# Design review: a minibinder against an actinomycete TNT domain-containing protein

Target, a TNT domain-containing protein from Actinomycetes (possibly one domain of it): MSDRRRLLAALSGTALAGTLLAGPAYAAPQAQGDDRERIPAAAPQTAGATKAADLRAKLCTGSLDPKNPQLGPAANTLPGPAQKPVGPLLSGYDRTGGLKPDKFLSKYWTGKPNWNYPPNDGFATRGGKLDKNKTTLKAGQKLDRFGHEGGSFLAPAGARYSQRALPPDSLQTIDDKYPCNYHVYTVAKPFTVWQGGIAAWFEQPGGGQQILLDPALVPDAPKPKLSVGWLVDKGYLKRADTLAK

Starting binder, 75 residues: MKSYERMKKLYDEDFVEKAYKKFLKNKDFFFKKFKDYFGLDFDEDILLYFFIRALYNGANGKSLDEVFDPILELL

A model of the two together, with the target as the first chain:
Amino acid sequence: MSDRRRLLAALSGTALAGTLLAGPAYAAPQAQGDDRERIPAAAPQTAGATKAADLRAKLCTGSLDPKNPQLGPAANTLPGPAQKPVGPLLSGYDRTGGLKPDKFLSKYWTGKPNWNYPPNDGFATRGGKLDKNKTTLKAGQKLDRFGHEGGSFLAPAGARYSQRALPPDSLQTIDDKYPCNYHVYTVAKPFTVWQGGIAAWFEQPGGGQQILLDPALVPDAPKPKLSVGWLVDKGYLKRADTLAK
Amino acid sequence: MKSYERMKKLYDEDFVEKAYKKFLKNKDFFFKKFKDYFGLDFDEDILLYFFIRALYNGANGKSLDEVFDPILELL
């Protein structure tokens, strides 16, 4: 029982749980900054668009610590502070919140193959009550997500990564089409979700807003899980190209 | 860059190569399980990424066969 649940959670875990919560390193080292148009000297100008896409696909890759890939991508692959769409969202982000990596892992990585996720799906409490409310999203609202479309969490677009309280590996590029695992959507037709404040976790302050999909709130949704990708397939969401601030 | 090549750089290459063989042998089963659970047709390259990552994290120093065969029987 528990091994099967662990395998299913892990097979889907970063997609499912890739909705939850954060880690370190400030100096997104990136003073290559506004140079995403600048191709390494070896590249021809006429191949610039393909070369630039290849260079963006190298963002948020490798490992900070090869022995602990869950600590996320190599620091020198993070986008610079002005490198949209993701660089500005990493403002104030320290992936271990000042803890040494082994101390961060001893606190948050004890239930392999997944993180120790926060209680209440990461929703904050206010005055002893869960800050989790039914909300109908309207056409035109912009949402984003650090995670594969198999997951069930979204956010109002543009929040800083630290405000989402996500673990460090949610930033990892797993598909070259989505550098830094970053996805943007526009609501195409209305649907109901849970929305509320994000509790502090993974040594991050939280304080942003999260949206949790619930199959009970959407007609004909698959069970046991409603994914972002299903909402795209059914026309509730449209994928957007960019939404950098 | 394909998930297989990315995973070989992130994890133990021998582990990844063996896991990839297991994935190919059981691919249709995993596509169905993921589709049933998520309601979504996963891109094969992405499904492979999640498959290898889960096995690597779950193995915790054990061989692939020690982790994979018991887990498959539970599914």

The site consisted largely of target loops. Target His148 and Ile174 offered packing surfaces beside the acidic Asp169, Asp175 and Asp176, and the binder's third helix lay across this patch. Its second helix and the following loop met the target stretch from Pro224 to Gly229.

All structures and effects on binding were computed rather than measured, with each verdict resting on a model's assessment of a predicted interface. Each mutant was made from, and compared with, the best design so far, called the template.

## 1. F42I and L55V

Binder Phe42, in the loop before helix 3, rested on target His148, while Leu55 in that helix only grazed target Leu7. The mutant was predicted to bind worse and was set aside. Ile42 still met His148, but Val55 had no stable contact and the binder shifted. Both side chains were smaller, which may have loosened packing, though the pair did not reveal which mattered.

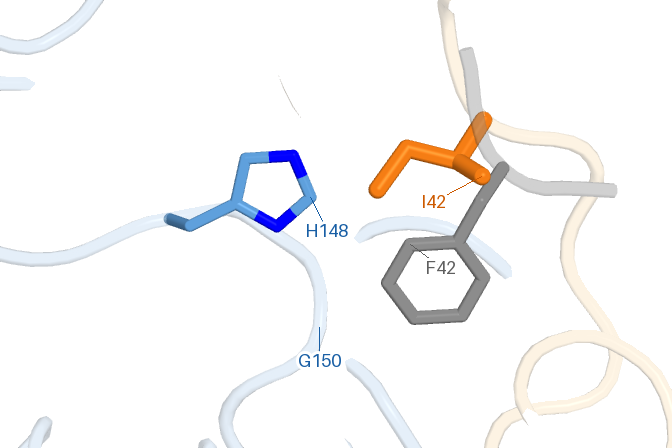
F42I, with the old side chain in gray, the new one in orange and target His148 and Gly150 in blue. Here and below, any dashes link polar atoms that lie close in one sampled model; the text follows the consensus of the predictions, so the two can differ.

## 2. P70V

Pro70, in binder helix 4, had no lasting contact with the target. Predicted affinity rose with valine, and this mutant became the template. Val70 packed against target Pro113, and in the shifted pose the backbone of binder Leu75 hydrogen-bonded to target Arg145. The new nonpolar contact probably helped, and removing a proline, which cannot donate a backbone hydrogen bond, may also have steadied the helix.

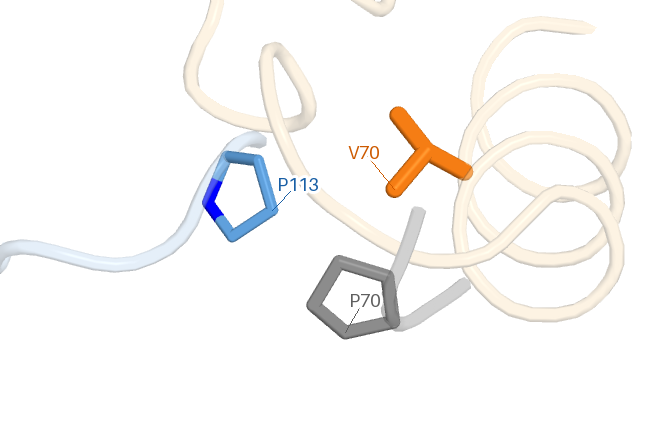
P70V beside target Pro113, with the old binder laid onto the new pose.

## 3. Y37R and F50D

Binder Tyr37 in helix 2 lay against target Pro224 and Lys225, and Phe50 in helix 3 covered target His148 and Ile174. Together the substitutions were expected to reduce affinity sharply, and neither was kept. The mutant could not be placed reliably on the target. Burying an aspartate near an acidic patch was a plausible cause, but so was losing the Tyr37 ring.

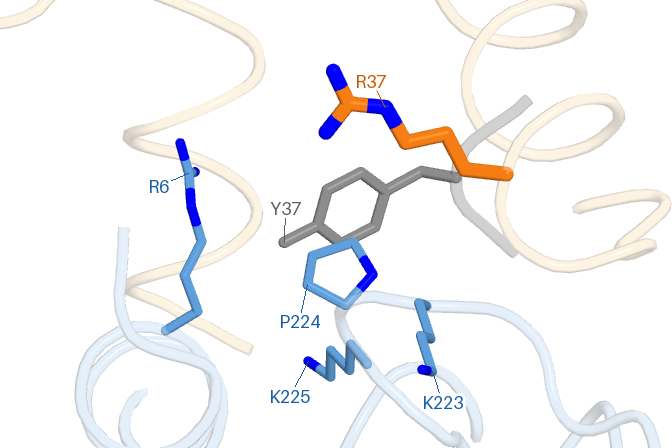
Y37R with target Arg6, Lys223, Pro224 and Lys225.

## 4. L40S and F42E

In the binder loop between helices 2 and 3, Leu40 touched target Gly229 and Trp230, and Phe42 touched target His148. Predicted affinity fell steeply, so the template stood. No dependable pose emerged. Exchanging two hydrophobic side chains for a small polar one and a charged one probably deprived the loop of its packing surface.

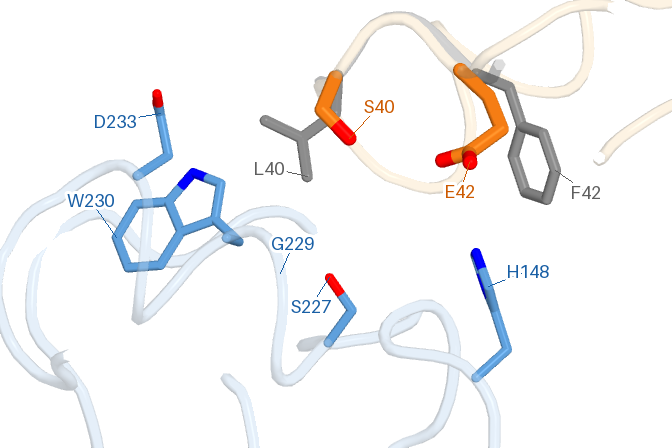
L40S and F42E laid onto the earlier pose, near target His148, Gly229 and Trp230.

## 5. R6L and F50S

Arg6 in binder helix 1 formed a salt bridge with target Asp176 and a hydrogen bond to the backbone of target Ile174. Binder Phe50 sat against that isoleucine and target His148. The pair was predicted to be very harmful and was dropped. The binding mode was uncertain, but leucine could make neither polar interaction and serine offered little to pack with, so either loss could have been responsible.

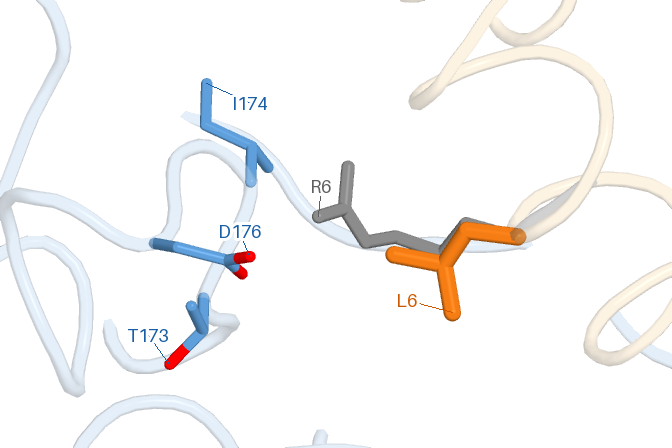
R6L laid onto the earlier pose, near target Thr173, Ile174 and Asp176.

## 6. R6K and L75Y

Binder Arg6 engaged target Ile174 and Asp176. The binder's last residue, Leu75, lay on target His148 and Gly150 and bonded through its backbone to target Arg145. This mutant was predicted to bind far worse and was not retained. With no trustworthy pose, contacts could not explain the result. Lysine kept the charge but may have lacked arginine's reach and hydrogen-bonding geometry, or tyrosine may have fitted poorly.

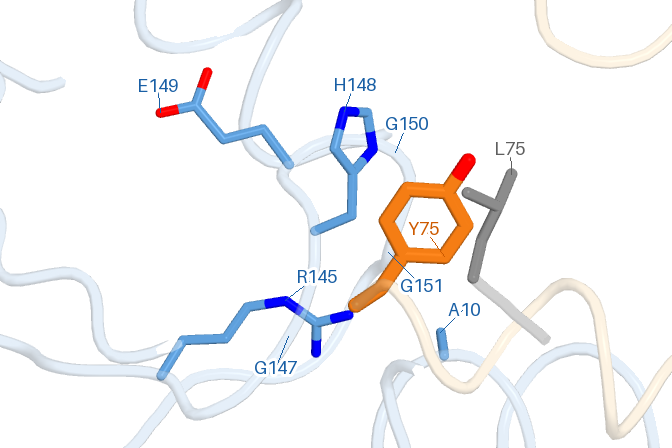
L75Y laid onto the earlier pose, near target Arg145, His148 and Gly150.

## 7. Y49N and L75F

Tyr49 in binder helix 3 leaned on target Ile174, while binder Leu75 met target Arg145, His148 and Gly150. The substitutions were predicted to be harmless, but with no clear gain the template stayed. In a shifted pose, Asn49 still reached Ile174, and Phe75 kept the leucine's contacts while adding a backbone-to-backbone hydrogen bond with His148. Position 49 apparently did not need a large ring, unless the two effects cancelled.

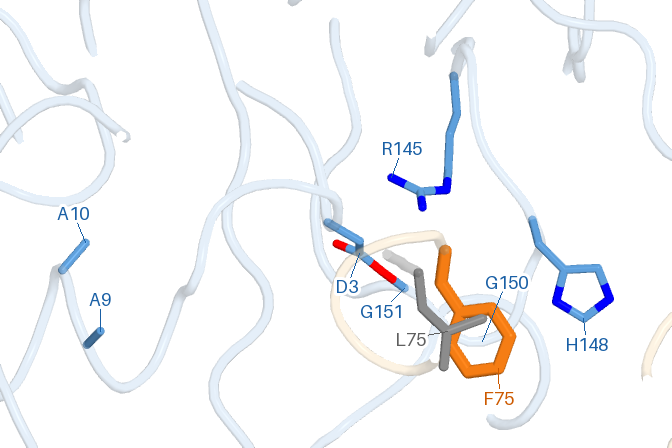
L75F with target Arg145, His148, Gly150 and Gly151.

## 8. Y56F

Binder Tyr56, in helix 3, packed against target Pro69. Removing its hydroxyl left predicted affinity about the same, and the tyrosine was retained. Phe56 met the same proline despite a shift in pose, suggesting that the ring supplied the contact.

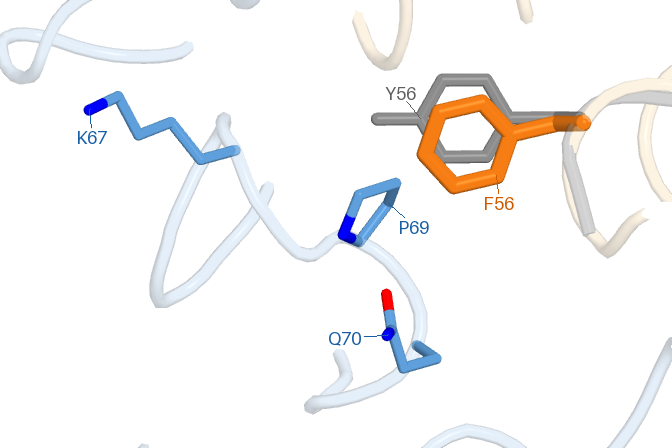
Y56F near target Lys67, Pro69 and Gln70, with the old binder laid onto the new pose.

## 9. L10F and R53N

Binder Leu10 in helix 1 touched target Gly62, and Arg53 in helix 3 formed a salt bridge with target Asp169. The changes were expected to reduce affinity and were discarded. Phe10 merely brushed target Ala27 and Pro69, Asn53 found no steady partner, and binder Ile46 left target His148 as the pose moved. The lost salt bridge was a likely cost, although the bulkier Phe10 could have contributed.

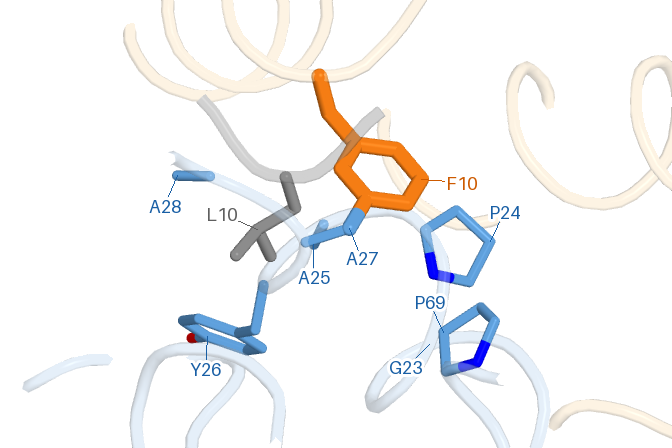
L10F with target Tyr26, Ala27 and Pro69.

## 10. L40F and F50Y

Binder Leu40 contacted target Gly229 and Trp230, and binder Phe50 contacted target His148 and Ile174. The mutant was predicted to bind better, and both substitutions entered the template. Phe40 added target Ser227 to the leucine's partners, while Tyr50 kept those of phenylalanine. The pose shifted, bringing binder Phe38 and Phe42 onto target Gly150 at the expense of some contacts elsewhere. The broader ring at position 40 may have seated the loop better, but this pair alone could not assign the credit.

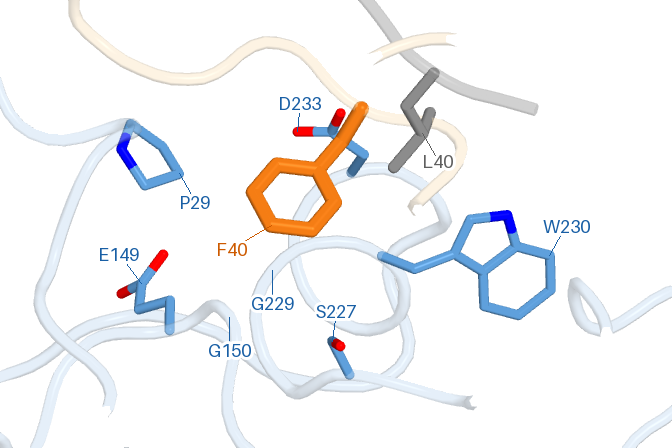
L40F with target Ser227, Gly229 and Trp230.

## 11. D43E and Y49H

Asp43, in the binder loop before helix 3, had no consistent target partner, and binder Tyr49 lay on target Ile174. These substitutions were expected to enhance affinity, and both were carried forward. In the adjusted pose, Glu43 formed a salt bridge with target Lys177, and His49 stayed on Ile174. Glutamate's extra reach may have outweighed its closeness to the like-charged target Asp175, though histidine could also have helped.

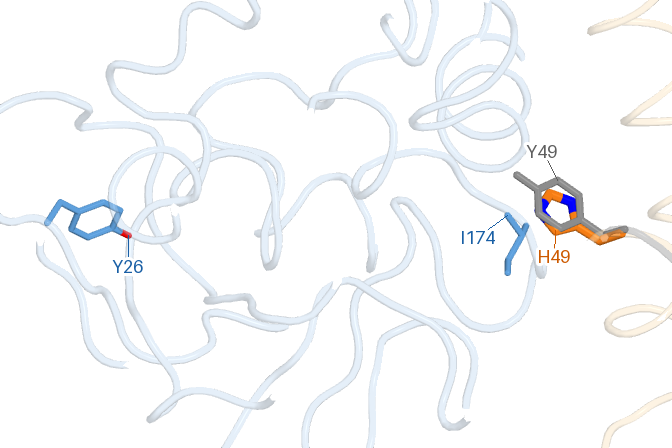
Y49H with target Tyr26 and Ile174.

## 12. F42I and H49E

Binder Phe42 now rested on target His148 and Gly150, and binder His49 on target Ile174. Predicted affinity fell a long way, leaving the template in place. Ile42 kept only His148. Glu49 still touched Ile174, but binder Arg6 no longer packed there, and binder Ile46 lost His148. An added negative charge near target Asp169, Asp175 and Asp176 may have been repelled.

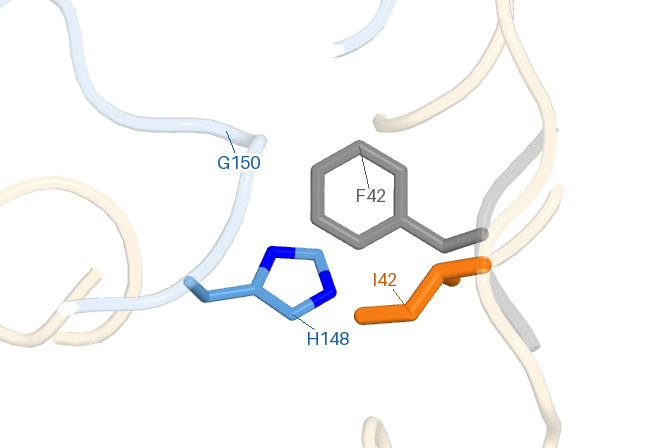
F42I with target His148 and Gly150.

## 13. Y50F

Binder Tyr50 lay against target His148 and Ile174. Restoring phenylalanine was predicted to be neutral, and the template kept tyrosine. Phe50 had the same partners, although binder Leu75 lost its hydrogen bond to target Arg145. The hydroxyl thus seemed dispensable, which pointed to L40F as the likelier source of the gain in mutant 10.

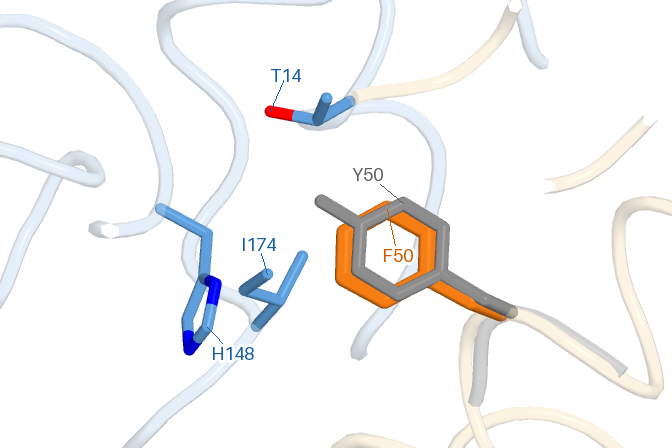
Y50F with target Thr14, His148 and Ile174.

## 14. L72V

Leu72 in binder helix 4 made only glancing contact with target Lys225. Predicted affinity hardly moved, and the substitution was not adopted. Val72 skimmed target Asp3 and Lys225, so the position was probably too peripheral for a small trim to matter.

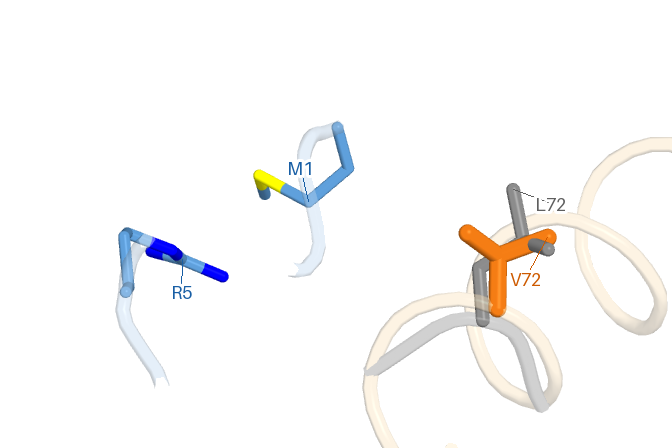
L72V with target Met1 and Arg5.

## 15. F42I

Binder Phe42, which covered target His148 and Gly150, was here replaced alone. The mutant was expected to bind about as well as the template, which remained unchanged. Ile42 gave up Gly150 but held His148, so an aliphatic side chain apparently sufficed. This implicated H49E, alone or in combination, in the large loss of mutant 12. It also cast suspicion on L55V in mutant 1, less firmly because that template differed.

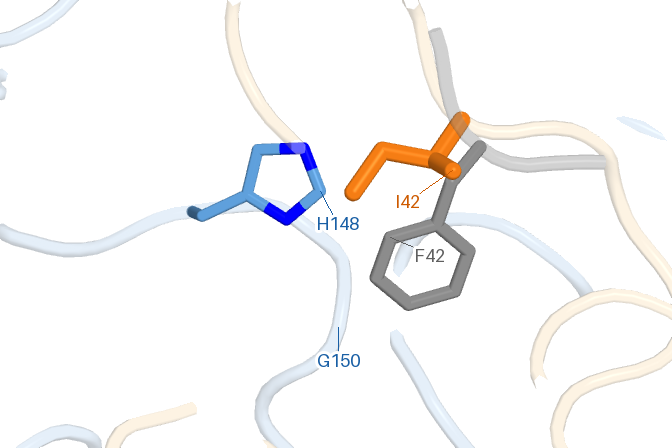
F42I beside target His148 and Gly150.

## 16. F42I and Y50F

Binder Phe42 and Tyr50 shared target His148, with the former also on target Gly150 and the latter on target Ile174. Changing both was predicted to be harmless, but did not displace the template. Ile42 retained His148 and Phe50 retained both partners, while the binder's tail lost contacts with target Asn114 and Arg145. Hydrophobic cover of His148 seemed more important than the exact side chains providing it.

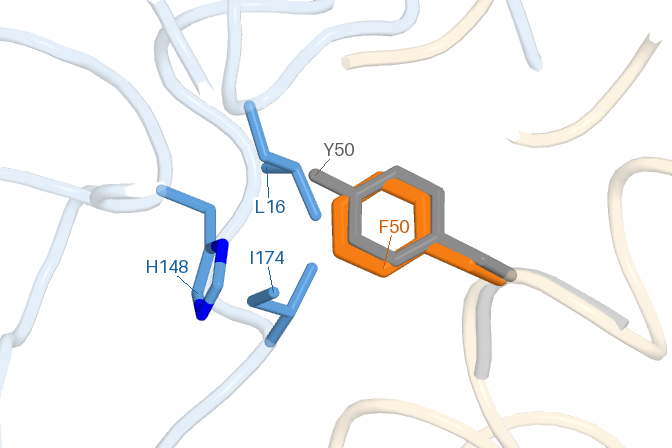
Y50F with target Leu16, His148 and Ile174.

## The final design

The best design was mutant 11, carrying L40F, D43E, Y49H, F50Y and P70V. It was predicted to bind far better than the start, and its interface was modelled with confidence.

Final binder: MKSYERMKKLYDEDFVEKAYKKFLKNKDFFFKKFKDYFGFDFEEDILLHYFIRALYNGANGKSLDEVFDVILELL

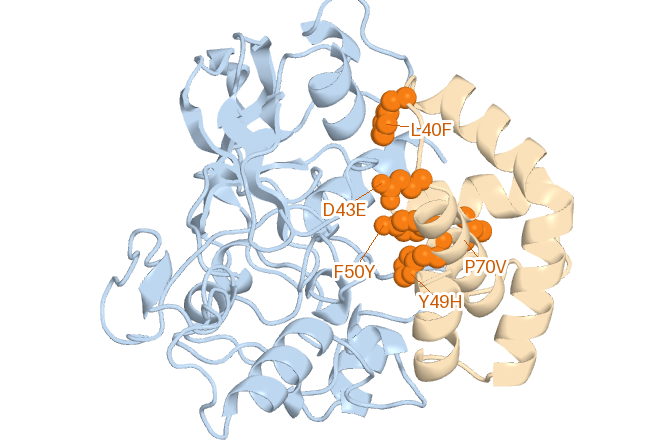
The whole final complex, with the target pale blue, the binder pale orange and the side chains that differ from the start as orange spheres.

## What the target wanted from a binder

The predictions favored hydrophobic packing around target His148 and Ile174, with phenylalanine or tyrosine at binder position 50 and phenylalanine or isoleucine at 42. They also favored binder Phe40 against target Ser227, Gly229 and Trp230. Binder Val70 against target Pro113 was the only gain shown by a single substitution.

Around this core, the preferred design paired binder Arg6 with target Asp176, binder Arg53 with target Asp169, and binder Glu43 with target Lys177. It also placed binder Tyr37 on target Pro224 and Lys225, and binder His49 on target Ile174. None of these five positions was changed alone, so their individual roles remained inferences. Conservative changes at binder positions 56 and 72 made little difference.

The predictions argued against glutamate at binder position 49, near the target's acidic loop. On the evidence of paired substitutions, they also disfavored replacing either interface arginine, or exchanging the packing residues at binder positions 37, 40, 42 and 50 for charged or small polar ones.